Biochemist: The target is an ABM domain-containing protein, and the binder is a minibinder.

Target sequence: MLGPRHRRARDGVAFAVVIEVDNSREDPEEGRRGLREELLPVLRGLPGFQSAQLMAAHERGLGFACVVFATREQAEELAGWFTVGAVIRPGVTVVRNEVIEVVASA

Starting binder: MTIEEFIEKYGKNYPEIKEEMLELAEKAKKKSKDEEDYYWIFIIYMMKLSVKDKEAKEELRKDLQKFLQ

This is the structural model for those sequences.
């Protein structure tokens, strides 16, 4: 399992949950804390989890997440918790939620 | 509606997982700093819910989404 720098680039088919939220009414520091300290630890423990990019541009009212899983079913399990239109907490509303094949990654 | 009321109301529809929901809520409350934080953490923790019956899980997710609205 050792490769360059003791890691191997992932091959094969994986599936990303792509979620966009409107976070324009969220306090930016509370938003960052919630993502770093509350959401990410849970995501890392989900079956099939491979990686997550949790992104925010609060000045534009934009939050964006790309969470990658080994199978489509595992990705869809997460996506089911983030229905478009849901207010997942005060000031944060899901705008887009898609499960998309990962074609290439680095 | 409160998280406790949600668990009571919808837990009887899913008795095999009610104890798990109560445990998750207890853990979420312990970690939370206020009521807003408690709701957010509970929803996140519900993603870890161990449910074999896919149809029951889907109904519970729909009920939770109504609760959030």
């Amino acid at each position: 399992m050792l490769g360059p720098r003791h890691r191997r680039a992932r091959d094969g088919v994986a599936f990303a949950v792509v979620i966009e939220v409107d976070n324009s009414r969220e306090d930016p520091e509370e938003g960052r804390r919630g993502l770093r300290e509350e959401l990410l630890p849970v995501l890392r423990g989900l079956p099939g989890f491979q990686s997550a990019q949790l992104m925010a541009a609060h000045e534009r009212g934009l939050g964006f997440a790309c969470v990658v899983f080994a199978t489509r079913e595992q990705a869809e399990e997460l996506a089911g918790w983030f229905t478009v239109g849901a207010v997942i907490r005060p000031g944060v509303t899901v705008v887009r939620n898609e499960v998309i094949e990962v074609v290439a990654s680095a | 509606m409160t998280i406790e009321e949600f668990i009571e109301k919808y837990g009887k529809n899913y008795p095999e997982i009610k104890e798990e929901m109560l445990e998750l809520a207890e853990k979420a409350k312990k970690k939370s700093k206020d009521e807003e934080d408690y709701y957010w953490i509970f929803i996140i923790y519900m993603m870890k819910l161990s449910v074999k019956d896919k149809e029951a899980k889907e109904e519970l997710r729909k009920d939770l989404q109504k609760f959030l609205q």

Structural biologist: Every structure and binding change here is a computational prediction rather than a measurement.

Biochemist: The first round is S32A/I44V. What do those binder residues touch?

Structural biologist: Ser32, in a loop, has no stable contact, while Ile44 in helix 3 rests against target Glu38, Leu39 and Val42. The pair is computed to be favorable and becomes the baseline. Val44 keeps only the hydrophobic partners, and binder Trp40 and Met47 reach target Gly34 and Leu39. A smaller side chain may let the helix settle closer, though Ala32 could also contribute.

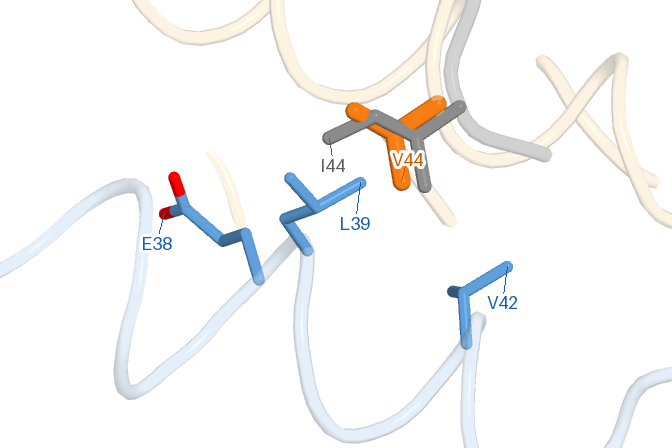
I44V beside target Glu38, Leu39 and Val42, with the old side chain gray, the new one orange and target residues blue. In every panel, a dashed line is a polar contact in that particular model; the text follows the consensus of the predictions, so the two can differ.

Biochemist: What about D53Y/D63L?

Structural biologist: Neither aspartate, in a loop and helix 4 respectively, holds onto the target. Predicted affinity is much lower, and the binder cannot be placed reliably. The contacts don't explain why.

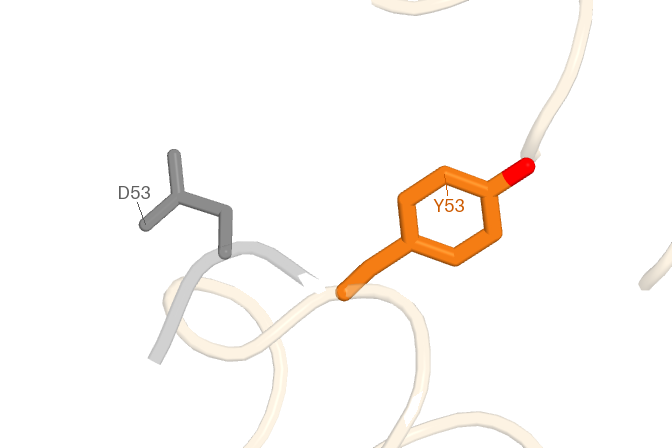
D53Y, with no target residue close enough to draw.

Biochemist: And D37E/L64Q?

Structural biologist: Binder Asp37 in helix 3 forms a salt bridge with target Arg33, and Leu64 in helix 4 lies against target Trp81. This scores below the baseline. The binder shifts, the bridge disappears, and Gln64 hydrogen-bonds to the backbone of target Ile88. Losing a hydrophobic partner for the tryptophan may be the cost.

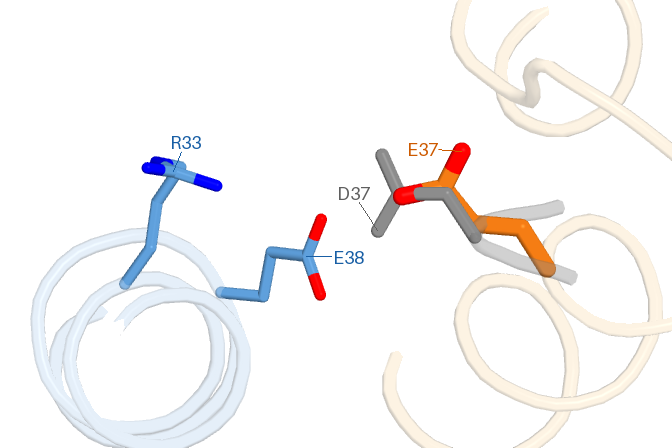
D37E near target Arg33 and Glu38.

Biochemist: How does V44T/L68F fare?

Structural biologist: Binder Val44 sits on target Leu39 and Val42, while Leu68 in helix 4 grazes target Ala86 and Val87. The combination is computed to be unfavorable. Thr44 keeps the same neighbors but brings a hydroxyl to a greasy patch, a plausible penalty. Phe68 only brushes Val87 despite its extra bulk.

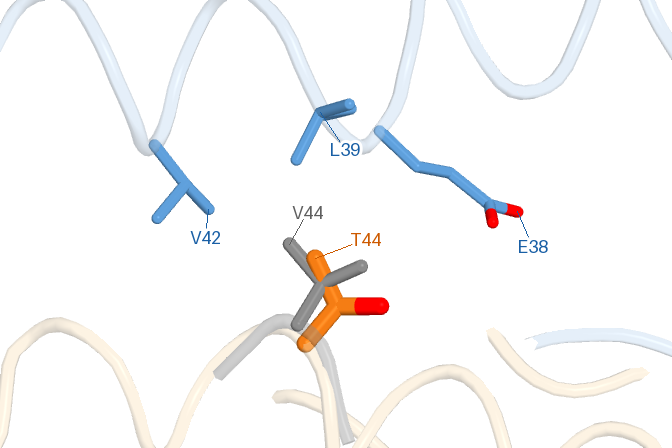
V44T among target Glu38, Leu39 and Val42.

Biochemist: What happens with Y38K/Q65K?

Structural biologist: Binder Tyr38 in helix 3 has no lasting target contact. Gln65 in helix 4 hydrogen-bonds to target Thr83 and the backbone of Gly80. The variant scores far below the baseline, with no dependable pose. Lysine can donate hydrogen bonds but cannot accept them as glutamine does, which may matter; the tyrosine might also support the fold.

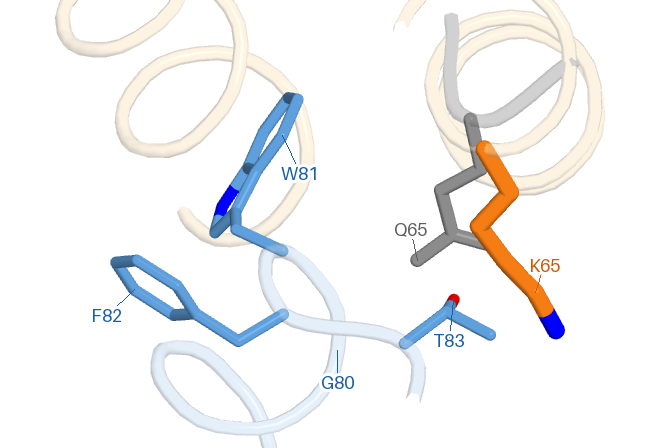
Q65K near target Gly80, Trp81 and Thr83.

Biochemist: What does D37E/M46S do?

Structural biologist: Binder Asp37 pairs with target Arg33 but lies near the like-charged Glu38, and Met46 in helix 3 touches target Trp81. Predicted affinity is higher, so both substitutions carry forward. Binder Glu37 keeps the bridge, now near target Glu30 instead of Glu38. Ser46 hardly reaches Trp81, but binder Ile43 now meets it, perhaps using the freed space, and binder Lys31 gains a bridge to Glu38. Since D37E also appears in a losing pair, its companion evidently matters.

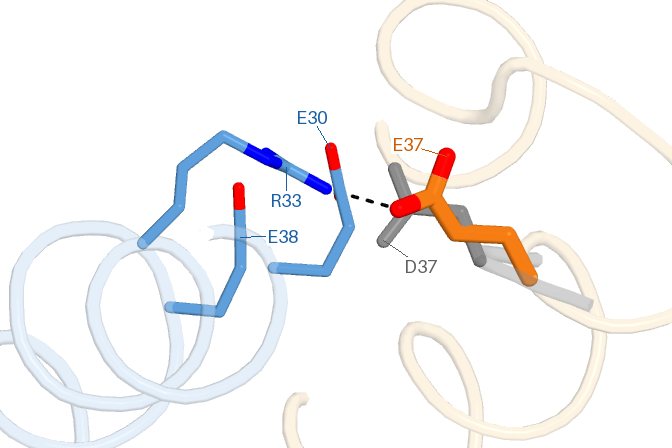
D37E with target Glu30, Arg33 and Glu38.

Biochemist: And from there, E37I/K48W?

Structural biologist: Binder Glu37 has its bridge to target Arg33, and Lys48 in helix 3 leans on target Val42. The result is computed to be strongly unfavorable, and the binder's position becomes uncertain. Isoleucine cannot pair with arginine, and a rigid tryptophan may not fit where a flexible lysine does.

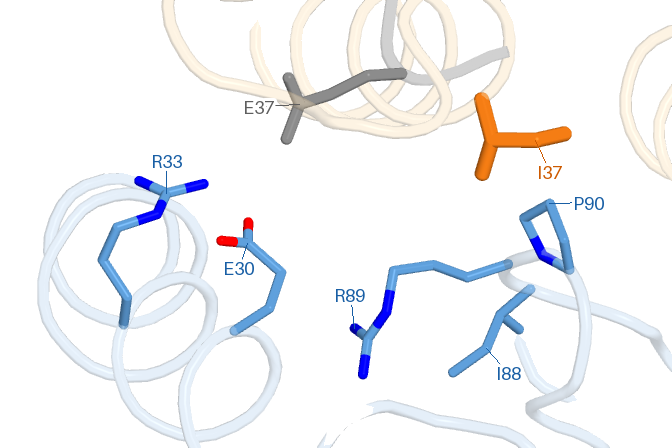
E37I near target Glu30, Arg33 and Arg89.

Biochemist: What about I43E/M47F, both in helix 3?

Structural biologist: Binder Ile43 touches target Trp81, and Met47 nestles among target Leu39, Val42, Trp81 and Phe82. Predicted affinity is far lower. Phe47 keeps those partners and adds target Leu78, but Glu43 puts a charge against Trp81, and binder Leu68 loses target Val87 and Ile88. Burying a carboxylate or crowding the pocket could outweigh the added contact.

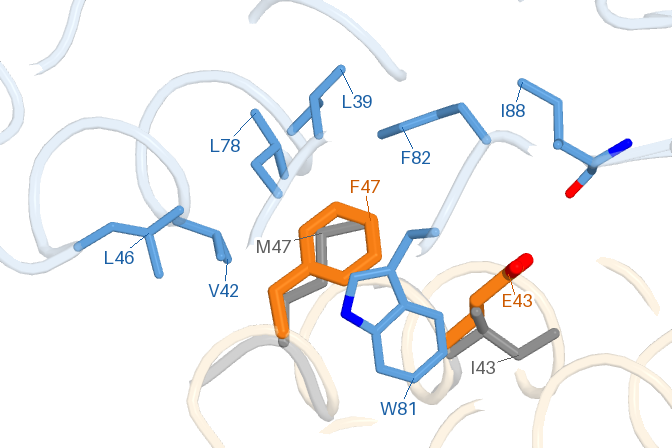
I43E/M47F among target Leu39, Val42, Leu78, Trp81 and Phe82.

Biochemist: How about R61W/L68I in helix 4?

Structural biologist: Binder Arg61 lies along target Gly80 and Trp81, and Leu68 now rests on target Val87, Ile88 and Arg89. This pair scores well below the baseline and yields no trustworthy placement. Both sites may be sensitive to shape, since tryptophan is broader than arginine and isoleucine branches closer to the backbone than leucine.

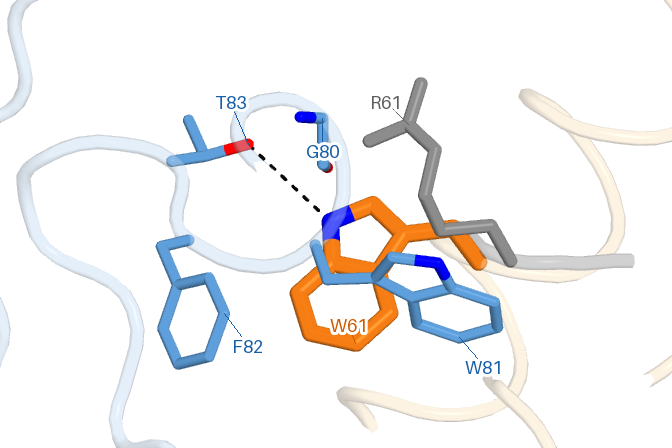
R61W beside target Gly80, Trp81, Phe82 and Thr83.

Biochemist: What comes of K31R/E58K?

Structural biologist: Binder Lys31 in helix 2 forms a salt bridge with target Glu38, while Glu58 in helix 4 has no regular partner on the target. The variant scores above the baseline and replaces it. Arg31 bridges both target Glu37 and Glu38, probably because its broad guanidinium group can span neighboring acids. Lys58 makes no stable contact, though its charge reversal could help at a distance.

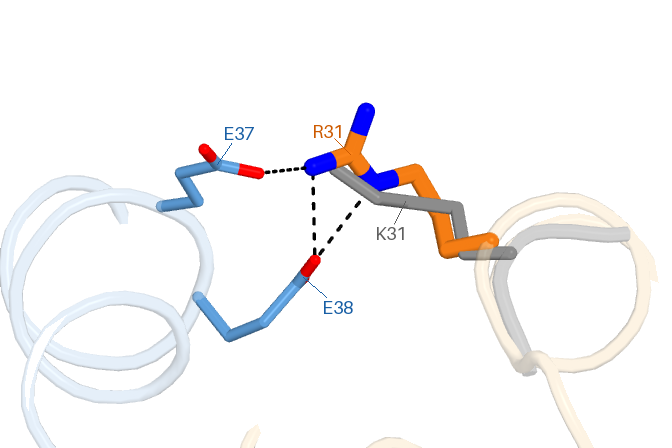
K31R with target Glu37 and Glu38.

Biochemist: And E37D/S50G?

Structural biologist: In this baseline, binder Glu37 sits near target Glu30 without a steady bridge to Arg33, and the loop residue Ser50 has no stable contact. Predicted affinity is much lower. Neither new residue engages the target, and binder Arg31 and Trp40 lose target Glu37 and Glu38 respectively. Aspartate is tolerated here in earlier baselines, so glycine loosening the loop is a possibility, but the pair doesn't separate the effects.

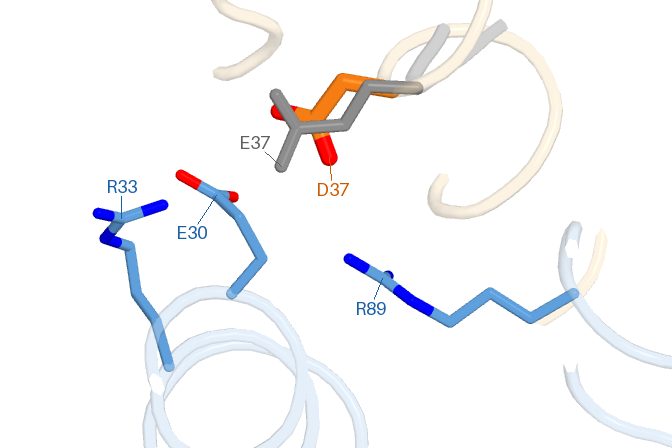
E37D near target Glu30, Arg33 and Arg89.

Biochemist: What does I43F/K57I give?

Structural biologist: Binder Ile43 contacts target Trp81, and Lys57 in helix 4 forms a salt bridge with target Glu77. The change is computed to be unfavorable. Phe43 extends to target Ile88, but Ile57 gives up the bridge and only skims Trp81. Binder Arg31 also loses its bridge to target Glu37, so the lost charge pairs may outweigh the extra packing.

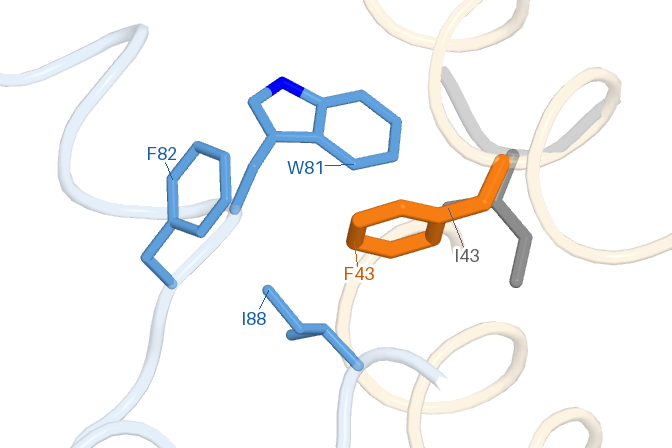
I43F beside target Trp81, Phe82 and Ile88.

Biochemist: How does E16K/V51A turn out?

Structural biologist: Binder Glu16 in helix 2 and Val51 in a loop both lack steady target contacts. The variant scores far below the baseline. The replacements make none either, so the contacts offer no explanation; an effect on the binder's own fold is conceivable.

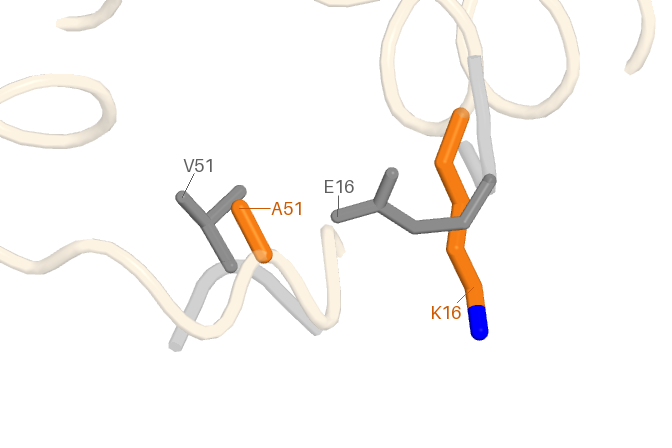
E16K/V51A, with no target residue near enough to show.

Biochemist: What about I41Y/K48W?

Structural biologist: Binder Ile41 in helix 3 sits against target Glu38, and Lys48 against target Val42. The pair is computed to be highly unfavorable, leaving the binding mode unresolved. K48W has now had this result with different companions, which casts suspicion on its bulk without isolating it.

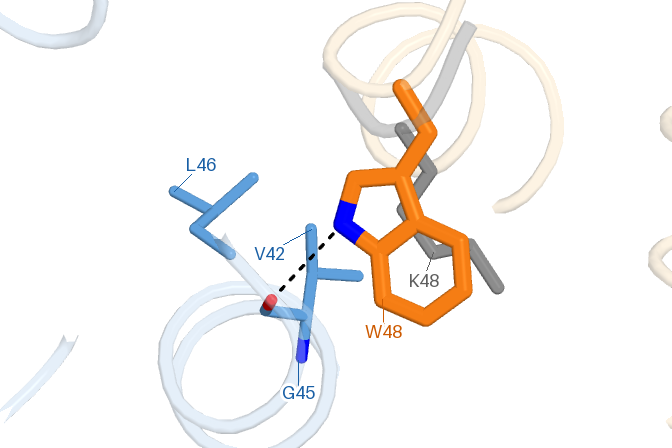
K48W near target Val42, Gly45 and Leu46.

Biochemist: And L64I/L68E?

Structural biologist: Binder Leu64 touches target Trp81, and Leu68 covers target Val87, Ile88 and Arg89. Predicted affinity is far lower. Ile64 still meets Trp81, but Glu68 loses hold of that loop, even with an arginine nearby. The site probably wants a nonpolar side chain, and a particular shape too, given the earlier results with phenylalanine and isoleucine.

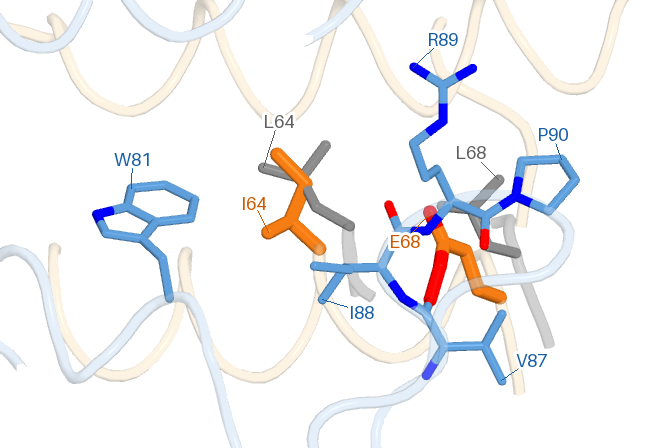
L64I/L68E with target Trp81, Val87, Ile88 and Arg89.

Biochemist: What happens with R31W/L64I?

Structural biologist: Binder Arg31 bridges target Glu37 and Glu38, while Leu64 rests on target Trp81. This scores below the baseline. The binder shifts, with Trp31 lying against target Gly34, Glu38, Arg89 and Pro90, and Ile64 only brushing Trp81. The new surface contact apparently fails to make up for the lost bridges and looser packing.

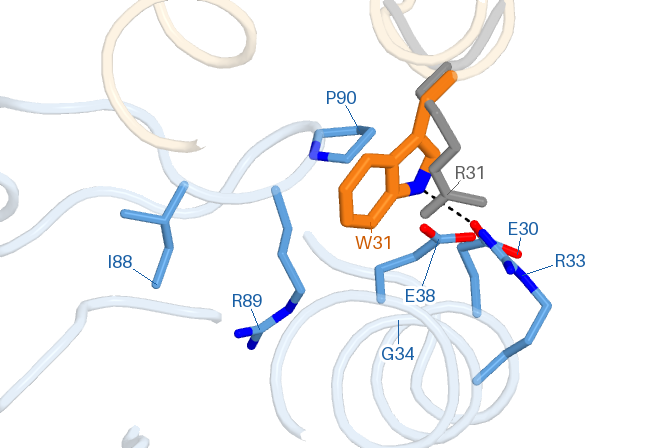
R31W near target Gly34, Glu38, Arg89 and Pro90.

Biochemist: How about K54G/Q65E?

Structural biologist: Binder Lys54 in helix 4 has no persistent contact, and Gln65 now hydrogen-bonds to the backbone of target Trp81. The substitutions are computed to be very unfavorable. Glu65 bonds to target Thr83 instead, and binder Leu68 loses target Arg89. A carboxylate cannot donate a hydrogen bond to a backbone carbonyl, and glycine may weaken the helix, so either could be responsible.

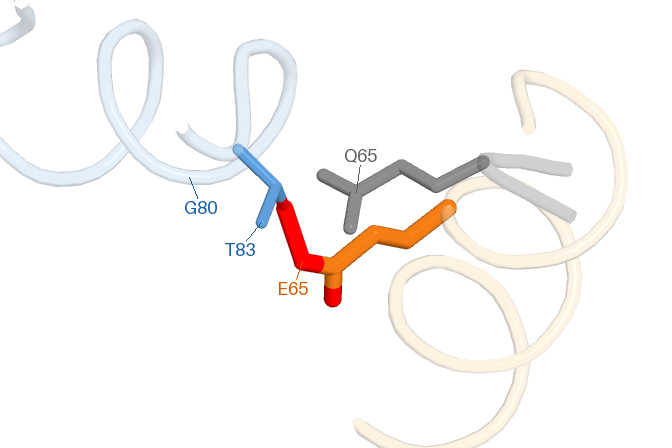
Q65E beside target Gly80 and Thr83.

Biochemist: And E36I/R61M?

Structural biologist: Binder Glu36 in helix 3 touches target Pro90, and Arg61 lies on target Gly80 and Trp81. Predicted affinity is lower. Both replacements keep those partners, so the contacts leave this unexplained. Losing arginine's charge near target Glu77 might contribute, as it might with R61W.

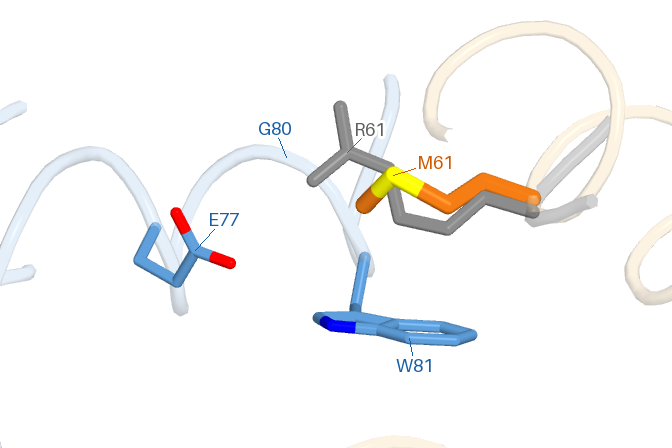
R61M near target Glu77, Gly80 and Trp81.

Biochemist: Which design comes out best overall?

Structural biologist: The one carrying K31R/S32A/D37E/I44V/M46S/E58K. Its predicted affinity is much higher than the starting binder's, and its interface is modelled with confidence.

Its sequence is: MTIEEFIEKYGKNYPEIKEEMLELAEKAKKRAKDEEEYYWIFIVYSMKLSVKDKEAKKELRKDLQKFLQ

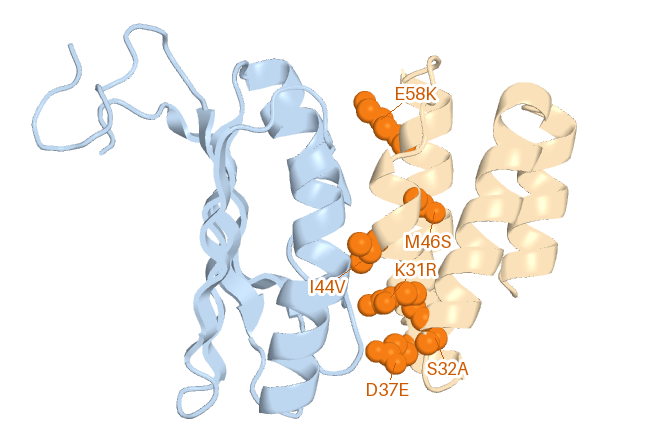
The final complex, with the target pale blue, the binder pale orange and the substituted side chains as orange spheres.

Biochemist: So what does this target want from a binder?

Structural biologist: The predictions favor a closely fitted hydrophobic center, although paired substitutions make each preference tentative. Binder Val44 and Met47 cover target Leu39 and Val42 between them, while Ile43, Met47 and Leu64 gather around target Trp81, with position 46 kept small. Binder Trp40 spans target Gly34, Glu38, Arg89 and Pro90, and Leu68 suits the target's Val87 to Arg89 stretch.

Around that center, they favor complementary charges: binder Arg31 for target Glu37 and Glu38, Lys33 for target Glu30, and Lys57 for target Glu77. Long, flexible side chains suit binder positions 48 and 61, and a neutral, hydrogen-bonding glutamine suits 65.

They disfavor polar or charged replacements at binder positions 43, 44, 64 and 68, and tryptophan at 31, 48 or 61. Extra contacts do not ensure higher predicted affinity, and residues away from the interface are not automatically safe to change.